The target was a DUF3168 domain-containing protein from Acinetobacter: MLIIPLYDLCAANAELSALLSDGVGLRVGEFDASNTEGTPYVCWQIINANPEQYLSGGSDMDSLYVQIDVYAKTKADARNIAREVRKVIEEDCTIEAFTGCELEQETNLYRIRIDSRWLEEP

The starting design was a 64-residue minibinder: NGPNDPINKEELARYIRAFFDEADELLDQFRRAVRAGDPARAARVRQQQDEAEDRFGRVLARLR

Predicted complex (target, then binder):
Amino acid sequence: MLIIPLYDLCAANAELSALLSDGVGLRVGEFDASNTEGTPYVCWQIINANPEQYLSGGSDMDSLYVQIDVYAKTKADARNIAREVRKVIEEDCTIEAFTGCELEQETNLYRIRIDSRWLEEP
Amino acid sequence: NGPNDPINKEELARYIRAFFDEADELLDQFRRAVRAGDPARAARVRQQQDEAEDRFGRVLARLR
């Protein structure tokens, strides 16, 4: 059951596949930010608590607010991956915010966050 | 359309696109400096990347 197609979108991009491969699959998944079984990696979290989803202005009721995090050992890798992630998702979601590269103390990794809103049509 | 029509969302989308264009150019400049073996230029571009991201964060805070 696929809630957003992030894994498949990354897998279809040759650069992301090369950067995120662990030899078996891609380090892309719906994970806690504390998942550190290898770098670089991309994780996403659904944030469905925004009540504006059912208020005026919306186009349908299947919208999901998703935070996408890119983790890497260097700022350069994080920025590279975030650029390619942005490119593969921009036709399927609305990007609403971008938090630039910051060192996350808990993981000792650089993190870039993309805030996005996705439509899932039945 | 309701009273919360997303006119500001279209303006936000334009700012986000402009930032991504700038970030893409700075990333290209950084990669070129690294390939050239020019650590001083790479460091200057990295500072420009940091500054562009910080500026964009301030713009987002005002628009949201």

The site had two parts. A target helix presented a basic stripe of Lys75, Arg79, Arg83 and Arg86, and a neighbouring strand offered a more apolar patch around Ile95, Ala97 and Phe98. The binder laid two helices across them. None of these binders was made or assayed, so all structures and binding effects are predictions. Each round modified the incumbent, the best design up to that point.

Round 1 made Glu53Asn/Arg64Asp. Glu53, on the binder's second helix, formed a salt bridge with target Arg79, lay against Gly100 and hydrogen-bonded to the Cys101 backbone; the terminal Arg64 only grazed target Glu96, Ala97 and Asp115. The predicted verdict was a heavy loss. No reliable pose emerged. A shorter, neutral residue at 53 probably could not hold the arginine, though the two substitutions were not separated.

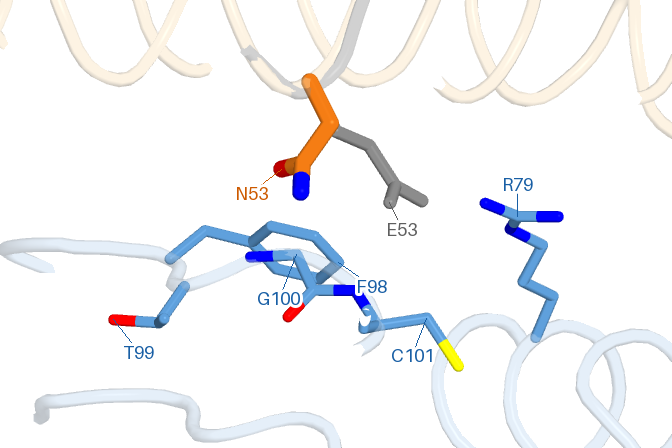
Glu53Asn overlaid on the earlier pose, with the old side chain gray, the new one orange, and target residues including Arg79, Gly100 and Cys101 blue. Only one of the repeated predictions is pictured each time, with dashes for its possible hydrogen bonds; the discussion ignores those that don't recur across predictions.

Round 2 tried Asp24Asn on the first helix, where the aspartate bridged target Arg83 and Arg86. If tested, it was expected to finish far behind the incumbent. The binder could not be placed with confidence. Asparagine keeps the size but drops the charge, suggesting that the charge mattered.

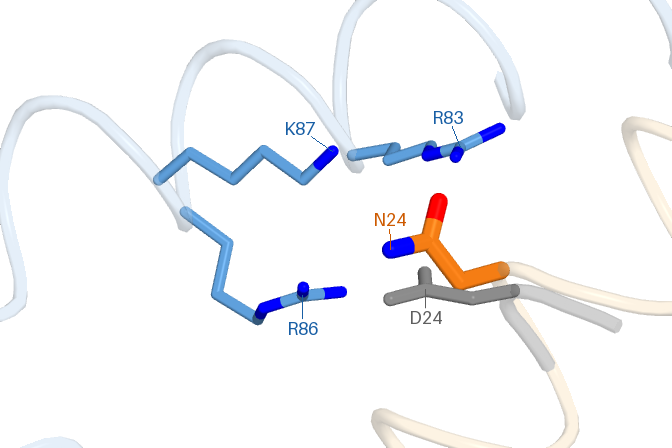
Asp24Asn overlaid on the earlier pose, beside target Arg83 and Arg86.

Round 3 made Arg46Lys on the second helix, replacing a residue that only brushed target Lys75 and Arg79. This variant was predicted to bind much more weakly than the incumbent. It had no dependable pose, and such marginal contacts did not explain the cost of so conservative a change.

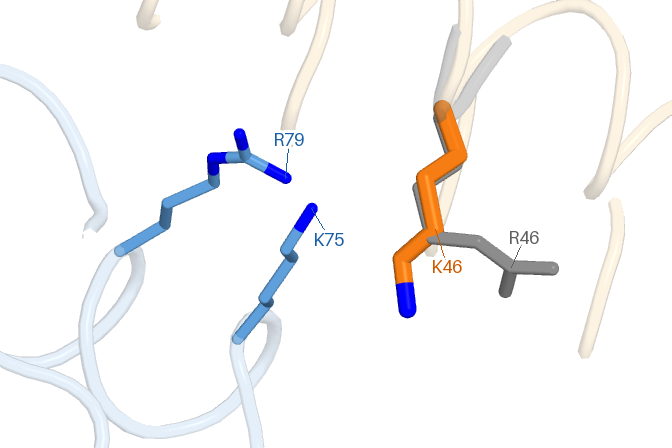
Arg46Lys overlaid on the earlier pose, near target Lys75 and Arg79.

Round 4 combined Leu12His/Asp24Glu on the first helix. Leu12 scarcely reached target Glu96, while Asp24 paired with target Arg83 and Arg86. The computed verdict was a large loss, with the binding mode uncertain. Glutamate keeps the charge but may have carried it too far out; the histidine could also have been responsible.

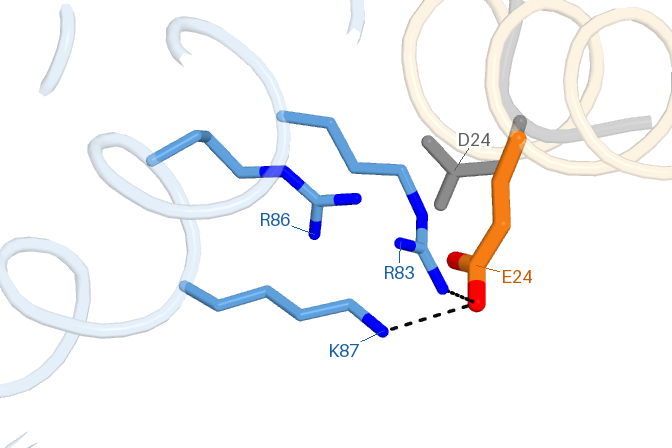
Asp24Glu with target Arg83, Arg86 and Lys87.

Round 5 introduced Leu27Lys on the first helix, where leucine rested against target Arg79, Asn80 and Arg83. The prediction put it far behind the incumbent. No convincing complex formed, plausibly because a positive charge now fell between two arginines.

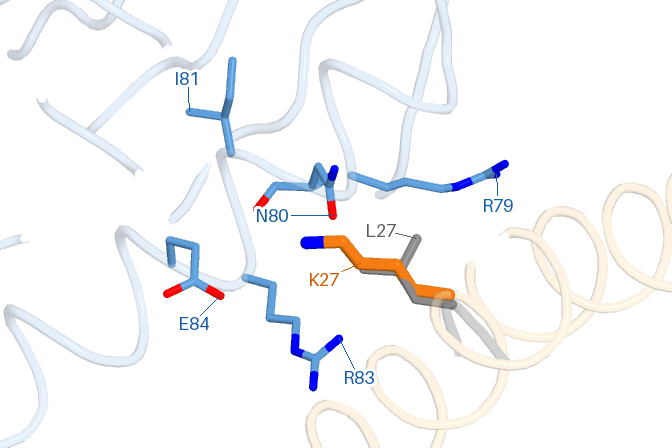
Leu27Lys overlaid on the earlier pose, among target Arg79, Asn80 and Arg83.

Round 6 made Phe20Leu, also on the first helix, where the ring sat against target Arg86, Ile95 and Phe98. The variant was modelled as a weaker binder than the incumbent. Leucine kept those neighbours and added a backbone hydrogen bond to Arg86, whose salt bridge moved from binder Asp24 to Asp21. The smaller side chain probably filled the space less well.

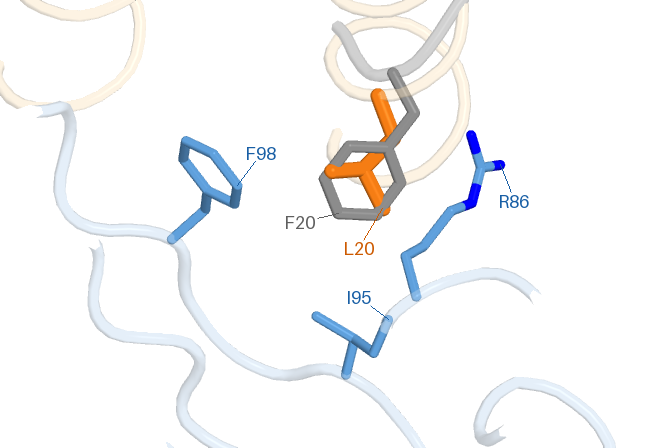
Phe20Leu with target Arg86, Ile95 and Phe98.

Round 7 tried Asp50Tyr on the second helix, where the aspartate formed salt bridges with target Lys75 and Arg79. The predicted verdict was a severe loss, without a trustworthy pose. A bulky, neutral ring presumably could not replace a carboxylate between two cations.

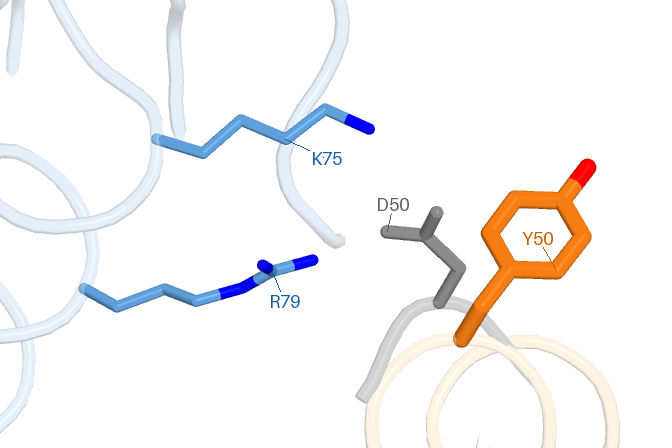
Asp50Tyr overlaid on the earlier pose, beside target Lys75 and Arg79.

Round 8 paired Phe30Val/Asp50Gln. Phe30, on the first helix, covered target Ala76, and Asp50 held target Lys75 and Arg79. In a test, the pair would be expected to trail the incumbent badly. The interface was unresolved, and lost apolar cover, lost charge or both could have been the cause.

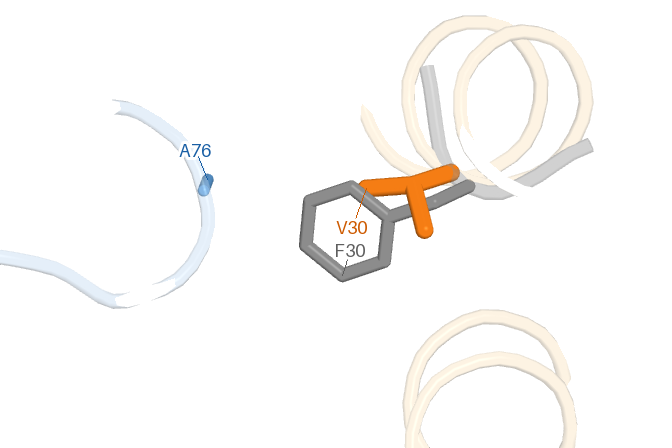
Phe30Val overlaid on the earlier pose, next to target Ala76.

Round 9 made Phe20Asp, replacing the ring that lay on target Arg86, Ile95 and Phe98. This variant was predicted to be a far weaker binder, and it found no reliable placement. Despite the nearby arginine, burying a small acid against hydrophobic side chains was probably costly.

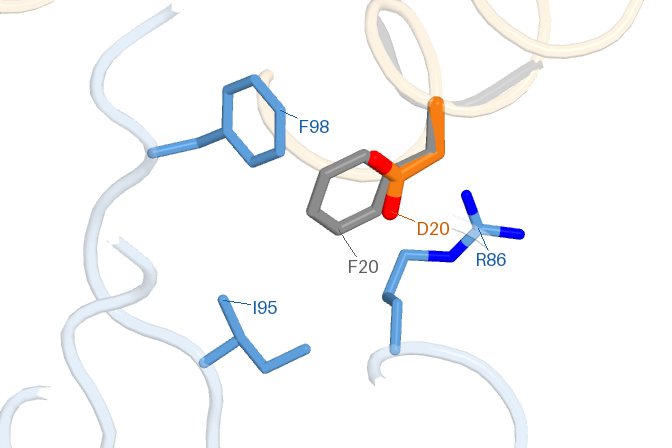
Phe20Asp overlaid on the earlier pose, with target Arg86, Ile95 and Phe98.

Round 10 combined Arg17Asn/Phe56Tyr. Arg17, on the first helix, skimmed target Glu90, and Phe56, on the second, leaned on target Phe98. The computed verdict was a large loss, with no secure pose. The added hydroxyl may have suited the apolar contact poorly, but neither substitution was tried alone.

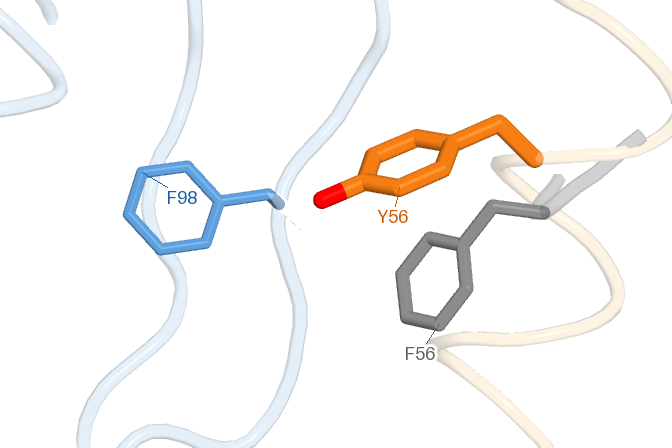
Phe56Tyr beside target Phe98.

Round 11 tried Leu27Gln at the leucine nestled among target Arg79, Asn80 and Arg83. It was expected to come out behind the incumbent if tested. Glutamine hydrogen-bonded to Asn80 and stayed against Arg83, but lost the packing on Arg79. It cost less than lysine had, suggesting that this spot preferred an apolar side chain and tolerated a neutral polar one better than a cation.

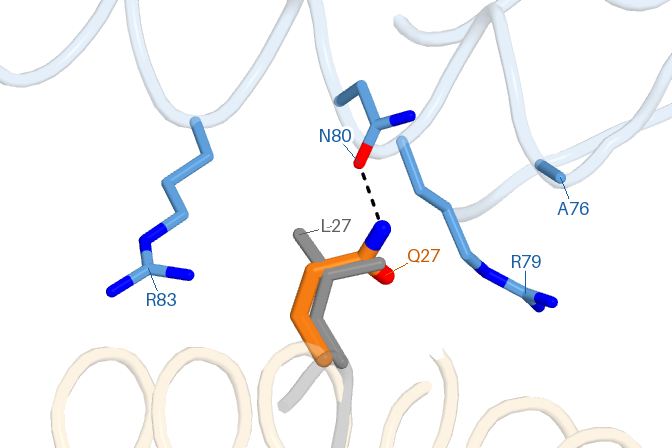
Leu27Gln with target Arg79, Asn80 and Arg83.

Round 12, still on the starting design, made Phe56Leu at the ring touching target Phe98. The variant was predicted to bind more strongly and became the incumbent. Leu56 only grazed Phe98, while binder Ile16 gained contact with target Ile95. The smaller residue may have let the first helix settle closer to the strand.

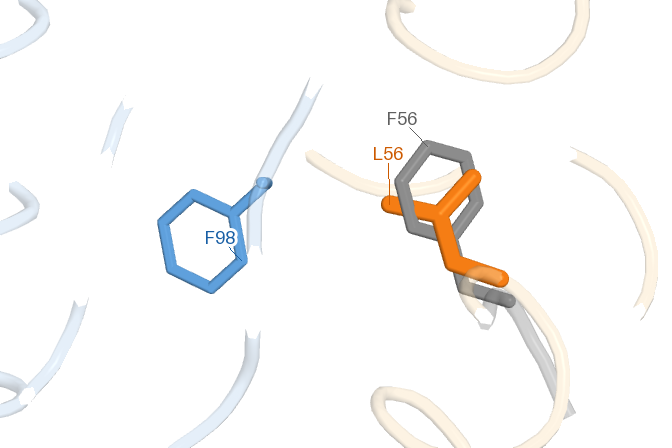
Phe56Leu beside target Phe98.

Round 13 made Arg46Glu, where the arginine now just brushed target Arg79. The predicted verdict was a gain, and the substitution was carried forward with Phe56Leu. Glu46 packed against target Lys75. No salt bridge was evident, but an acid probably suited this basic surface better than either arginine or lysine.

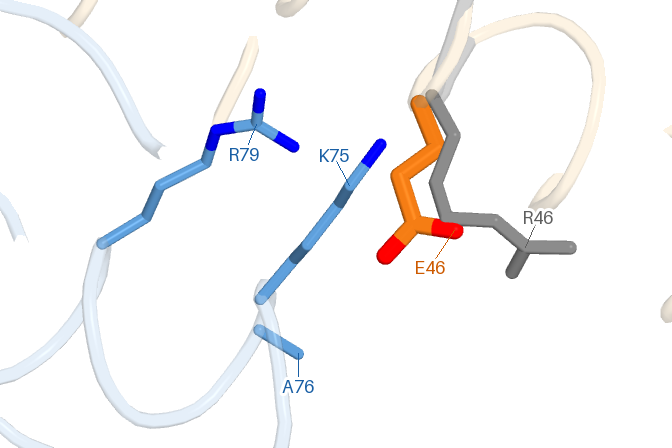
Arg46Glu with target Lys75, Ala76 and Arg79.

Round 14 tried Phe20Trp at the ring seated on target Arg86, Ile95 and Phe98. The prediction placed it far behind the incumbent. Tryptophan kept Arg86 and Phe98 but exchanged Ile95 for target Ile114, and binder Leu56 closed onto Phe98. Taken with the leucine and aspartate variants, this suggested a hollow matched to the size and shape of phenylalanine.

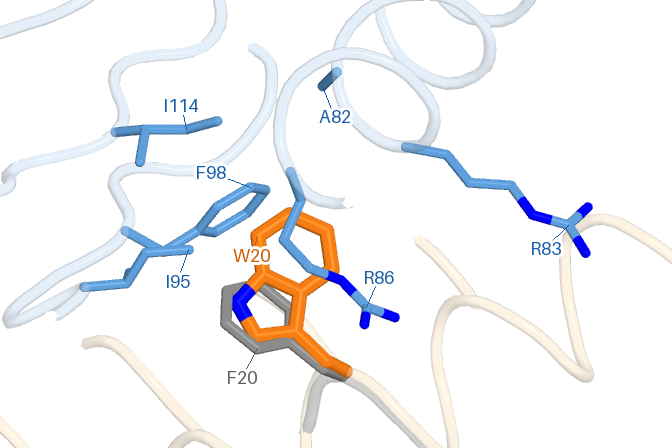
Phe20Trp with target Arg86, Ile95, Phe98 and Ile114.

Round 15 made Glu53Thr. The glutamate paired with target Arg79, lay against Phe98 and Gly100, and hydrogen-bonded to the Cys101 backbone. This variant was computed to bind much more weakly, and its pose was uncertain. Threonine, like asparagine earlier, probably lacked both the reach and the charge to link those partners.

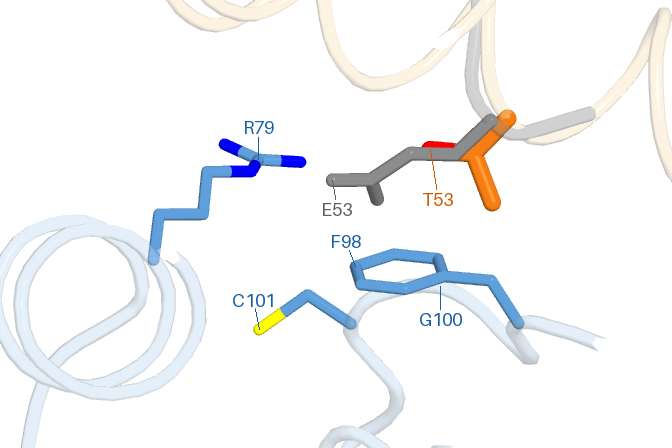
Glu53Thr overlaid on the earlier pose, with target Arg79, Phe98, Gly100 and Cys101.

Round 16 combined Ile16Leu/Leu60Gln. Ile16, on the first helix, touched target Ile95 and Glu96, while Leu60, on the second, rested on target Ala97. The modelled verdict was a gain, and both entered the incumbent. Leu16 lay against Glu96 and Ala97, and Gln60 kept Ala97 while hydrogen-bonding to the target's Phe98 backbone. Binder Leu56 now packed against Phe98, and binder Glu53 no longer did. Satisfying a backbone group on the strand may have helped, but the credit could not be divided.

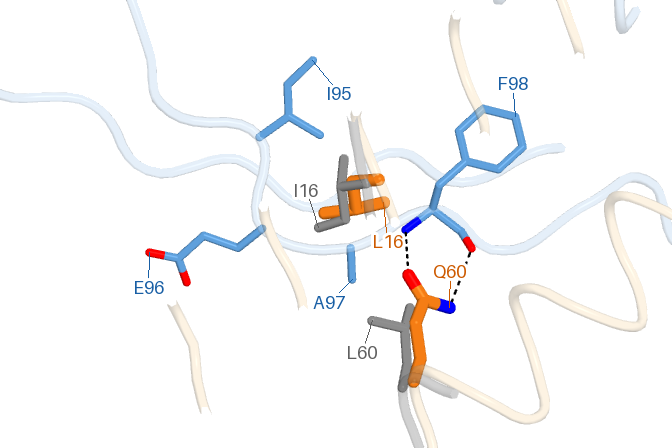
Ile16Leu/Leu60Gln with target Ile95, Glu96, Ala97 and Phe98.

Round 17 paired Leu16Lys/Asp24Tyr. Leu16 contacted target Glu96 and Ala97, and Asp24 still bridged target Arg83 and Arg86. If tested, the pair was expected to fall well short of the incumbent. No credible pose remained. Removing the carboxylate was a likely cause, as with Asp24Asn, although the lysine may have contributed.

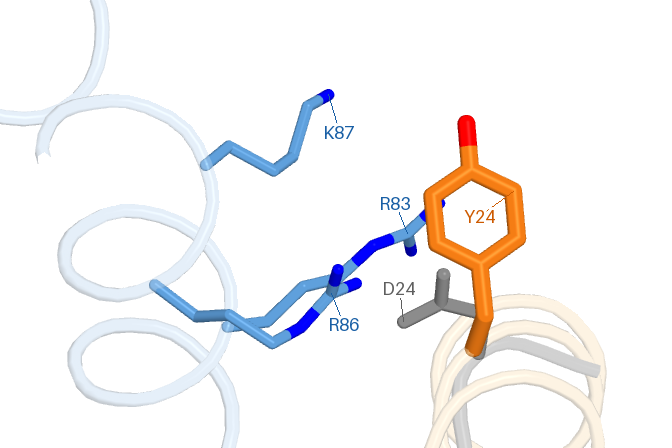
Asp24Tyr overlaid on the earlier pose, beside target Arg83 and Arg86.

The best design was therefore that of round 16, carrying Ile16Leu/Arg46Glu/Phe56Leu/Leu60Gln. Its interface was confidently modelled, and it was predicted to bind far better than the start: NGPNDPINKEELARYLRAFFDEADELLDQFRRAVRAGDPARAARVEQQQDEAEDRLGRVQARLR

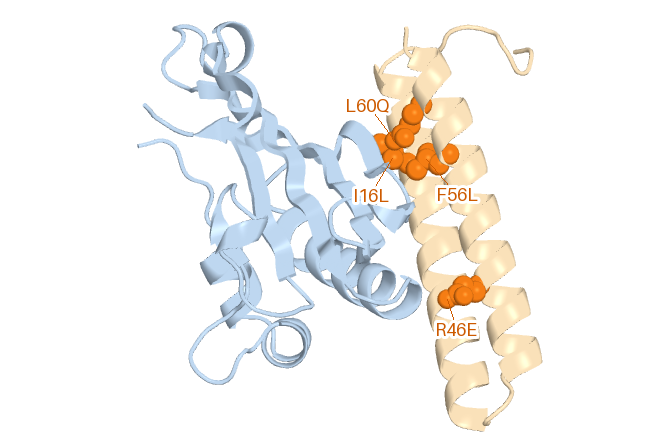
The whole final complex, with the target pale blue, the binder pale orange and the side chains that differ from the start as orange spheres.

Against this target, the predictions favored acids along the basic helix: binder Asp24 between target Arg83 and Arg86, Asp50 between target Lys75 and Arg79, and Glu53 reaching both target Arg79 and the Cys101 backbone. Every variant that altered one of these fared much worse, whereas adding an acid at binder position 46 helped. For packing, they favored phenylalanine at binder position 20 and leucine at 27. Along the target strand, they preferred leucine to an aromatic ring at binder position 56, and Leu16 together with a hydrogen-bonding Gln60.

The changes to avoid, on these predictions, were neutralizing the bridging acids, placing lysine at binder positions 27 or 46, and making position 20 smaller, larger or charged. Binder Phe19, Asp28 and Gln49 also contacted the target but were never varied, and Phe30 was changed only in a pair, so their individual requirements remained open.